The target was acyl carrier protein from Legionellaceae, a small protein that carries growing acyl chains during fatty acid synthesis. The binding site was a largely helical surface on which exposed hydrophobic side chains lay among glutamates and lysines.

Target sequence: MKITDEELKKIISKLSGSKADDIQDDTALIEDLHLDSLKIVELLAILSEEYQLEVSEEDAMNFHTYKDLYDFTQA

Starting antibody Fv: VH: QITLKESGPTLVKPTQTLTLTCTVSGFSLNQHNVNWIRQPPGKALEWLGVIAASNNKAYNAAFMSRLTITKDNSKNQVVLTMNNMDPVDTATYYCARIYVGNKSKDNIYWGQGTLVTVSS VL: DIQMTQSPSSLSASVGDRVTITCKASQDAYELVAWYQQKPGKAPKLLIYDADILKTGVPDRFSGSGYGTDFTFTISSLQPEDIATYFCQQYFDGPYTFGQGTKLEIK

Here is the predicted structure of the unmutated complex.
Amino acid sequence: MKITDEELKKIISKLSGSKADDIQDDTALIEDLHLDSLKIVELLAILSEEYQLEVSEEDAMNFHTYKDLYDFTQA
Amino acid sequence: QITLKESGPTLVKPTQTLTLTCTVSGFSLNQHNVNWIRQPPGKALEWLGVIAASNNKAYNAAFMSRLTITKDNSKNQVVLTMNNMDPVDTATYYCARIYVGNKSKDNIYWGQGTLVTVSS
Amino acid sequence: DIQMTQSPSSLSASVGDRVTITCKASQDAYELVAWYQQKPGKAPKLLIYDADILKTGVPDRFSGSGYGTDFTFTISSLQPEDIATYFCQQYFDGPYTFGQGTKLEIK
Repeated sequence: MKITDEELKKIISKLSGSKADDIQDDTALIEDLHLDSLKIVELLAILSEEYQLEVSEEDAMNFHTYKDLYDFTQA
Repeated sequence: QITLKESGPTLVKPTQTLTLTCTVSGFSLNQHNVNWIRQPPGKALEWLGVIAASNNKAYNAAFMSRLTITKDNSKNQVVLTMNNMDPVDTATYYCARIYVGNKSKDNIYWGQGTLVTVSS
Repeated sequence: DIQMTQSPSSLSASVGDRVTITCKASQDAYELVAWYQQKPGKAPKLLIYDADILKTGVPDRFSGSGYGTDFTFTISSLQPEDIATYFCQQYFDGPYTFGQGTKLEIK
């Protein structure tokens, strides 16, 4: 039902080109993974379409690390 | 069925502002992105920008100083505004849904396009 | 920006021929490349996405392959209705960028 840690890391791996195994809780979405505005937009679309997670512009501003994002998906 | 349709003026004078509307059907702007892409006659396609479900936006740096994308989720409309039009901006303008996730084989949908001519 | 360099710029072939078009990305685009068919005055028609996945309803004579920087589009047996311009697009990194196109003609 909820997205798993493995599933989320696979999505980020596709978007960033990074290996899923290299993504840690403290991995920075922008600084480490280079997820620019377009990639963030794409990520949010996947979460919405495949996991029914609506993400506001304000929510997206709070995602700095992988853990921030993962915790949001678990709420 | 998923559709996108561009509408707006077909003729614009130099220096004027272009406003185009993309009306979508078969999907929700609350959940999906819409891109704007143009094609000058006889030339390659150029990506202009995207507006996300979350209302986040990304623009091509070459156009971002005069480009604004907005939307109204309740009207199923995405609006492109481009200031200070020049004859080199003459092109067919498309809106498109480009989805990069693992859902179905049908990830990319284009509108039919609308030709905008910029001339005196 | 990732530049997509497409070759050849034009191609003439006979019905039944195997046709091959290539795109080279200036940076790693991984598998995030699409191939389109465009006829004059029409919107681009998606044929292949994620380098090798055939869009629903597209004939299986069309195929794609590649990963990273080198991508290939193939028509296994050219048909008369395949006369068009074909081009690639990368959508790994913004801005999305497109090849200049290959104009395909029948001899």

Antibody residues are marked HC (heavy chain) or LC (light chain) and numbered sequentially along each chain, while unmarked residues belong to the target. All structures and binding effects were model predictions, and experiments might show otherwise. Each design was compared with the best one so far, called the working design, which at first was the starting Fv.

Design 1 carried HC Q31→Y/HC N102→Y. The glutamine had only grazed S48 and Q52, and the asparagine had hydrogen-bonded through its backbone to E50. The pair was predicted to strengthen binding and entered the working design. HC Y31 lay against S48 and E54 and hydrogen-bonded to the latter. HC Y102 kept the E50 bond, covered K10, I11 and K14, and hydrogen-bonded to the K10 backbone. The larger side chains probably buried enough surface to outweigh the V41 contacts lost by HC N33 and HC V50, although neither substitution was tested alone.

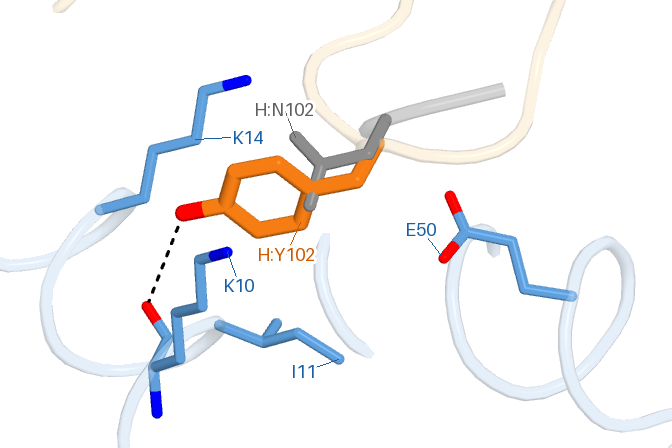
HC N102→Y beside K10, I11, K14 and E50, with the old side chain in gray, the new one in orange and target residues in blue. Throughout, dashed lines are the polar contacts of just the one model drawn; the text counts only contacts that most of the models share.

Design 2 combined HC H32→R/LC Y96→K. The histidine had rested on E49 and hydrogen-bonded to it, while the tyrosine had lightly touched L38 and E42. The combination was expected to reduce affinity greatly and was discarded. HC R32 formed a salt bridge with E49 and LC K96 with E42, but HC V100 lost contact with E42 and HC Y102 with K14. The salt bridges may not have repaid the cost of stripping water from flexible, charged side chains.

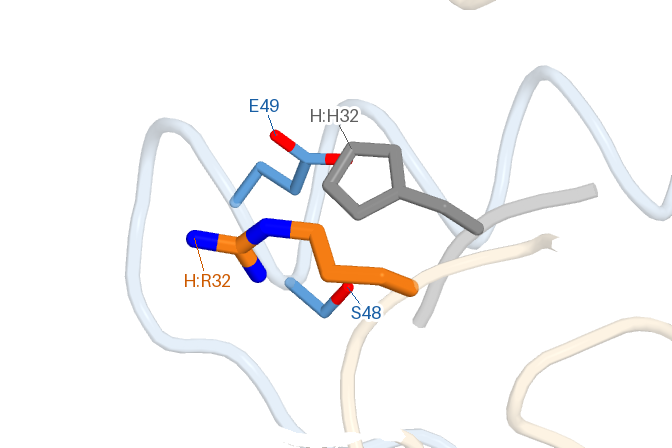
HC H32→R with target residues S48 and E49.

In design 3, HC N56→V replaced an asparagine that had just reached E57. Predicted binding was essentially unchanged, and the asparagine stayed. The valine contacted V41, L44 and E57, but HC V100 lost its contacts with K14 and E42, and HC Y102 no longer lay against K14. Gains in one loop may have been offset by losses in another.

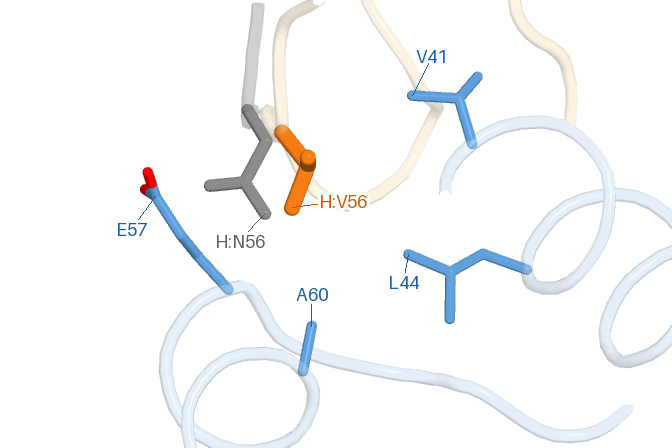
HC N56→V near V41, L44, E57 and A60, with the earlier binder superimposed on the new pose.

Design 4 introduced LC L32→I where the leucine had rested against K14. This substitution was predicted to weaken binding sharply and was not kept. The isoleucine still touched K14, while LC F92 lost its packing against K39 and some contacts formed elsewhere. Branching nearer the backbone might fit this loop poorly, but the contacts did not explain so large an effect.

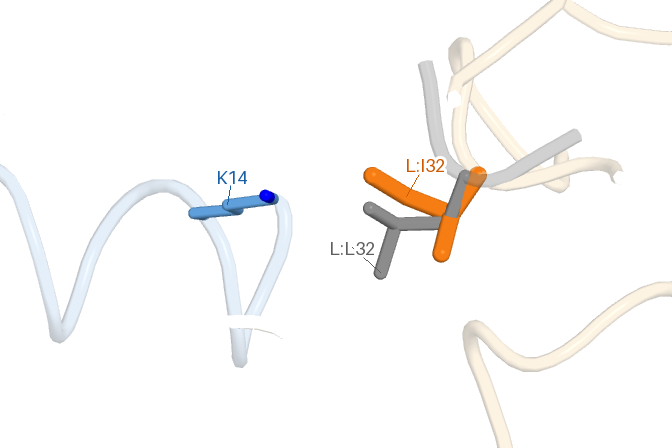
LC L32→I beside target K14.

Design 5 paired HC Y102→H/LC Y30→H. The HC tyrosine had engaged K10, I11, K14 and E50, and the LC tyrosine had lain over G17. Together the substitutions were predicted to diminish binding, so both tyrosines remained. LC H30 still covered G17, whereas HC H102 retained only K14. The smaller, more polar ring plausibly covered the patch around I11 less well, though the LC change could also have contributed.

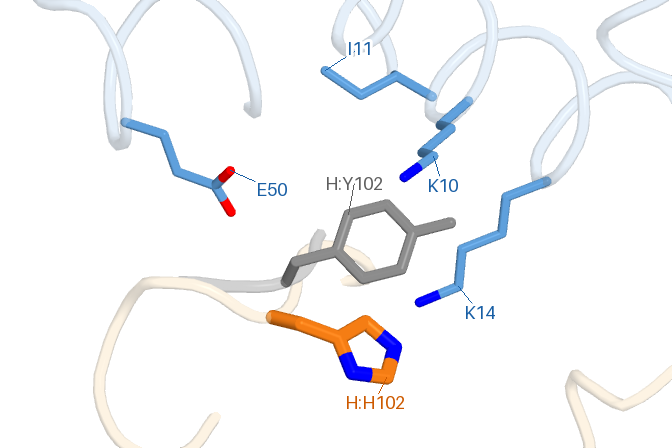
HC Y102→H with K10, I11, K14 and E50.

Design 6 carried HC V100→G/LC D50→K. The valine had contacted L15 and E42 and made a backbone hydrogen bond to K14, while the aspartate had formed a salt bridge with that same lysine. The pair was expected to reduce affinity severely and was dropped. No reliable bound structure emerged. Placing a positive charge beside K14 and removing a hydrophobic side chain were both plausible causes.

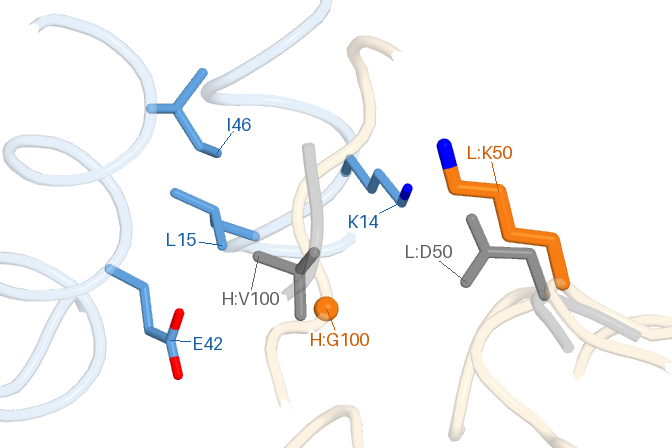
HC V100→G/LC D50→K superimposed on the working design's pose, near K14, L15, E42 and I46.

In design 7, LC E31→D shortened a side chain that had only brushed K14. It was predicted to weaken binding, and the glutamate was retained. The aspartate made no persistent target contact. Its charge may have sat too far from K14, although so marginal a contact offered only a partial explanation.

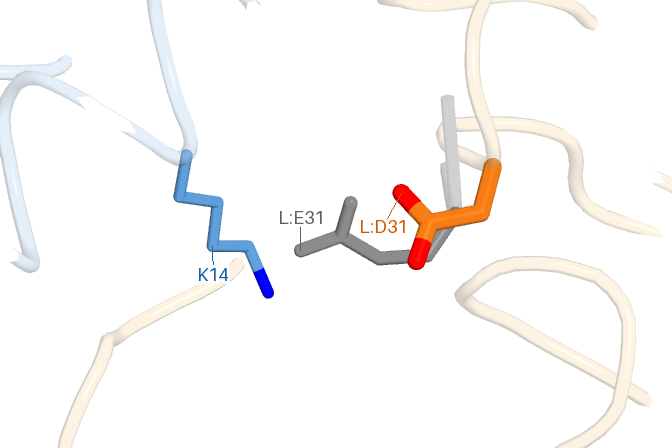
LC E31→D and target K14.

Design 8 tested HC V100→E/LC D50→Q, replacing the valine that had met K14, L15 and E42 and the aspartate that had paired with K14. These substitutions were predicted to diminish binding greatly and were rejected. The complex could not be modelled with confidence. A glutamate near E42 would probably be repelled, and glutamine cannot form the K14 salt bridge, but the two effects were not separated.

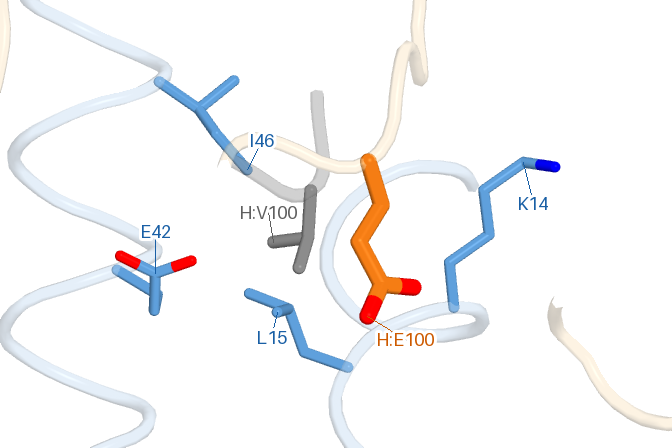
HC V100→E with K14, L15, E42 and I46.

Design 9 made the single substitution HC Y102→L, at the tyrosine that had spanned K10, I11 and K14 and bonded through its backbone to E50. The change was expected to reduce affinity and was set aside. Leucine kept the E50 bond and the packing against K10 and I11, but lost K14 and the hydrogen bond to K10. Nearby, HC V100 and HC K103 lost backbone hydrogen bonds, suggesting that the loop was less well seated despite a new salt bridge between HC R97 and E49.

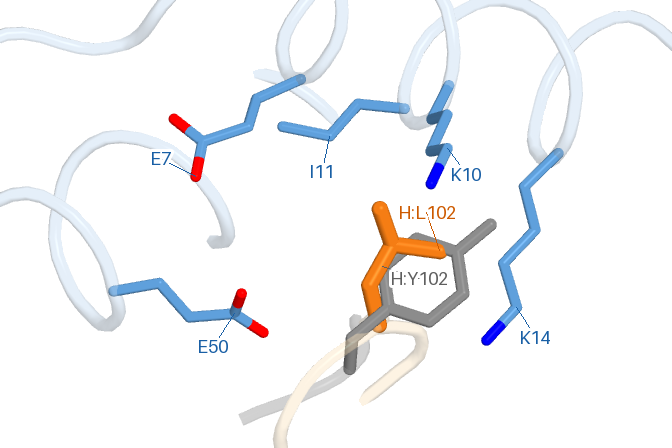
HC Y102→L among E7, K10, I11, K14 and E50.

In design 10, LC G94→V added a side chain at a position with no lasting target contact. It was predicted to boost binding greatly and joined the working design. The valine settled against L38, with no contact changes elsewhere. Covering this exposed leucine was the likely benefit, and replacing glycine may also have stiffened the loop.

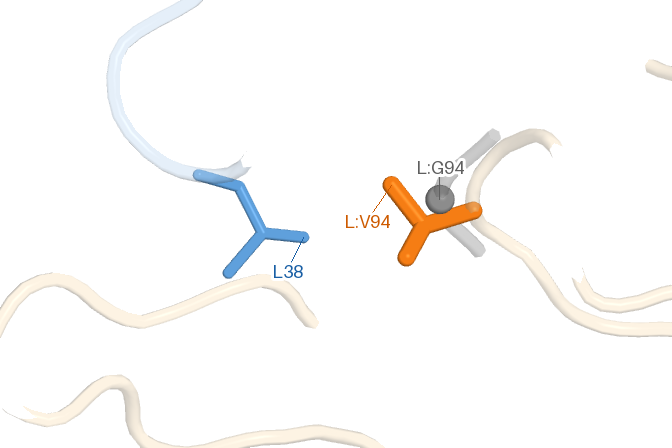
LC G94→V beside target L38.

Design 11 introduced LC F92→L. The phenylalanine had lain against S16 and K39, with its backbone hydrogen-bonded to K39. The substitution was predicted to weaken binding and was not adopted. Leucine preserved only the backbone bond, which suggested that the broad aromatic ring reached surface the smaller side chain could not.

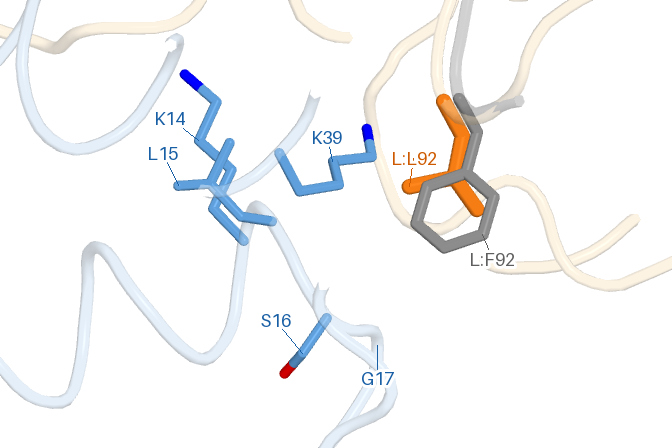
LC F92→L near K14, L15, S16, G17 and K39.

Design 12 carried HC S54→F, at a serine in glancing contact with V41 and E57. This was expected to enhance affinity and was carried forward into the working design. The ring packed against V41, L44, S56 and E57, and HC Y31 gained contacts with L44, A45 and the V55 backbone. Fuller coverage of the hydrophobic patch at V41 and L44 probably outweighed the lost contact between HC V100 and E42.

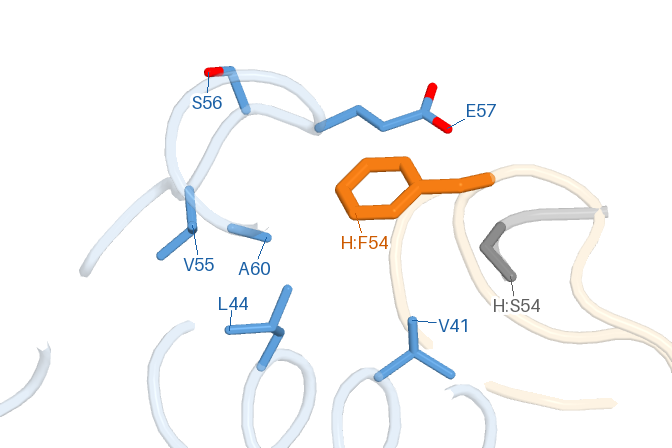
HC S54→F with V41, L44, V55, S56, E57 and A60.

In design 13, HC Y102→F removed the hydroxyl from the tyrosine that had covered K10, I11 and K14 and hydrogen-bonded to the K10 backbone. Computed affinity stayed about the same, and tyrosine was kept. Phenylalanine lost that bond but preserved the packing and the backbone bond to E50, implying that the hydroxyl contributed little.

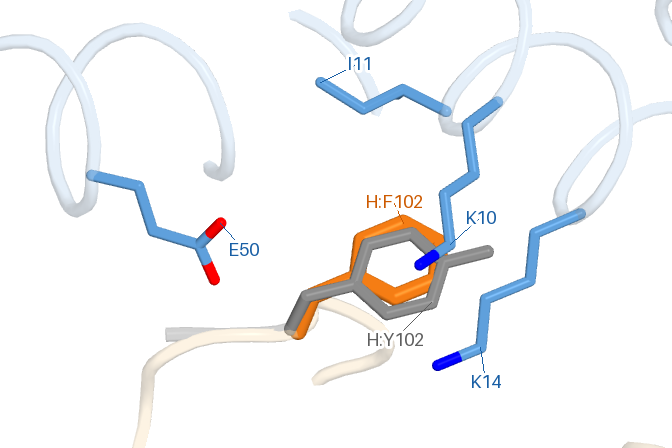
HC Y102→F beside K10, I11, K14 and E50.

Design 14 repeated HC Y102→L, now in the presence of LC V94 and HC F54, where the tyrosine had still engaged K10, I11, K14 and E50. This time binding was predicted to change little, and the working design stood. Leucine reached K14 as well as K10 and I11 and kept the E50 bond, while its neighbours held their backbone bonds. The contrast with design 9 suggested that an aliphatic side chain could serve here when the surrounding loop stayed seated.

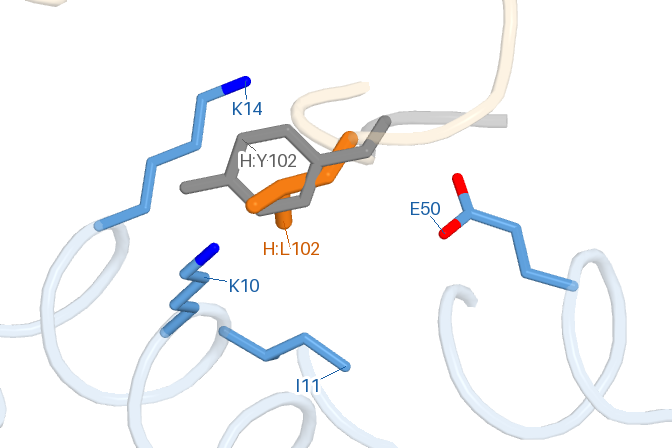
HC Y102→L with K10, I11, K14 and E50.

Design 15 combined HC V50→W/HC F54→K. The valine had touched L38, and the phenylalanine had covered V41, L44, S56 and E57. The pair was predicted to diminish binding and was discarded. HC W50 contacted L38 and E42, but HC K54 only skimmed E57. HC A53 lost V41, and the hydrogen bonds from HC N56 to S37 and from LC Y96 to E42 disappeared. Uncovering the hydrophobic patch, crowding by the tryptophan, or both could have been responsible.

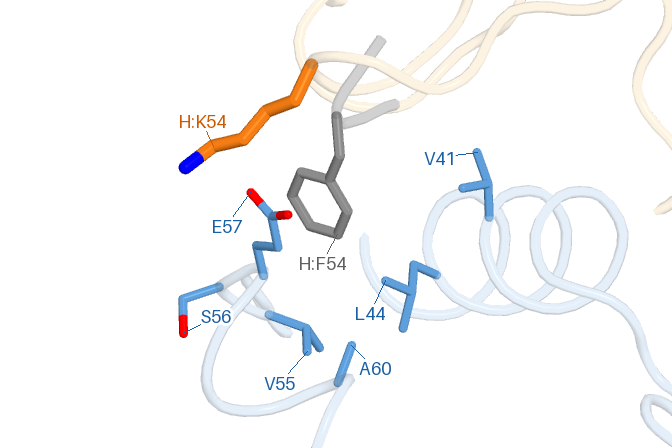
HC F54→K near V41, L44, V55, S56, E57 and A60.

Design 16 tested LC Y30→L/LC F92→Y. The tyrosine had lain over G17, while the phenylalanine had touched S16 and bonded through its backbone to K39. Predicted affinity was about level, and neither substitution was retained. LC L30 still met G17, and LC Y92 kept the K39 bond, packed against that lysine and hydrogen-bonded to the S16 backbone. Both changes may have been tolerated, or their effects may have cancelled.

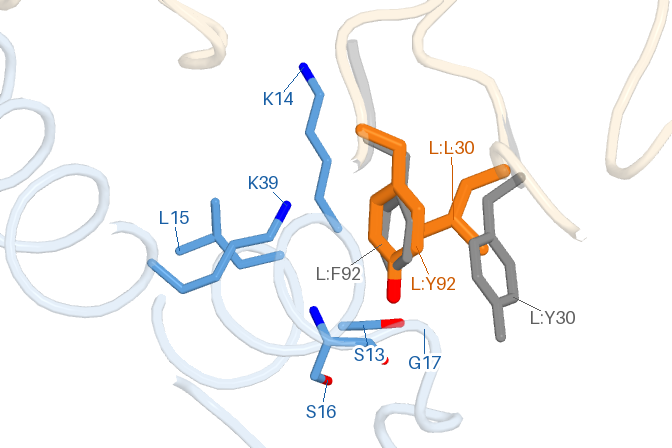
LC Y30→L/LC F92→Y beside the target segment S13 to G17 and K39.

The best overall was design 12, which differed from the start by HC Q31→Y/HC S54→F/HC N102→Y/LC G94→V. Together these substitutions were predicted to strengthen binding greatly, and the interface was modelled with confidence.

Final sequence: VH: QITLKESGPTLVKPTQTLTLTCTVSGFSLNYHNVNWIRQPPGKALEWLGVIAAFNNKAYNAAFMSRLTITKDNSKNQVVLTMNNMDPVDTATYYCARIYVGYKSKDNIYWGQGTLVTVSS VL: DIQMTQSPSSLSASVGDRVTITCKASQDAYELVAWYQQKPGKAPKLLIYDADILKTGVPDRFSGSGYGTDFTFTISSLQPEDIATYFCQQYFDVPYTFGQGTKLEIK

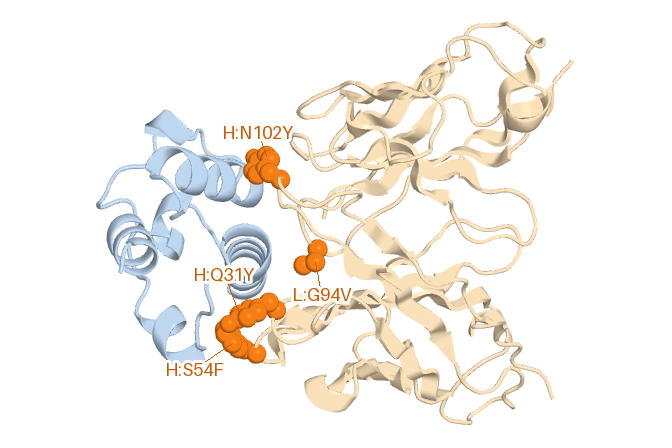
The whole final complex, with the target in pale blue, the antibody in pale orange and side chains that differ from the start as orange spheres.

Against this target, the predictions favored covering exposed nonpolar surface with uncharged side chains. The clearest cases were a compact hydrophobic residue at LC 94 against L38 and an aromatic ring at HC 54 over V41 and L44. HC 102 suited a large, mostly nonpolar side chain across I11 and the hydrocarbon stems of K10 and K14, where phenylalanine matched tyrosine and leucine did so in only one background. An aromatic residue was preferred at LC 92, as were leucine over isoleucine at LC 32 and glutamate over aspartate at LC 31. HC Y31 reached from L44 to E54, although its own contribution was not isolated.

Around this packing, the favored design kept polar contacts from LC D50 to K14, HC H32 to E49, HC Y99 to E50 and LC Y96 to E42, along with backbone bonds from HC 100 to 103 to K14 and E50. The predictions disfavored replacing HC V100 and LC D50 together and giving up coverage of hydrophobic patches. Every paired substitution that put a charge in place of a neutral contact residue was also expected to reduce affinity, even where new salt bridges formed with this acidic target.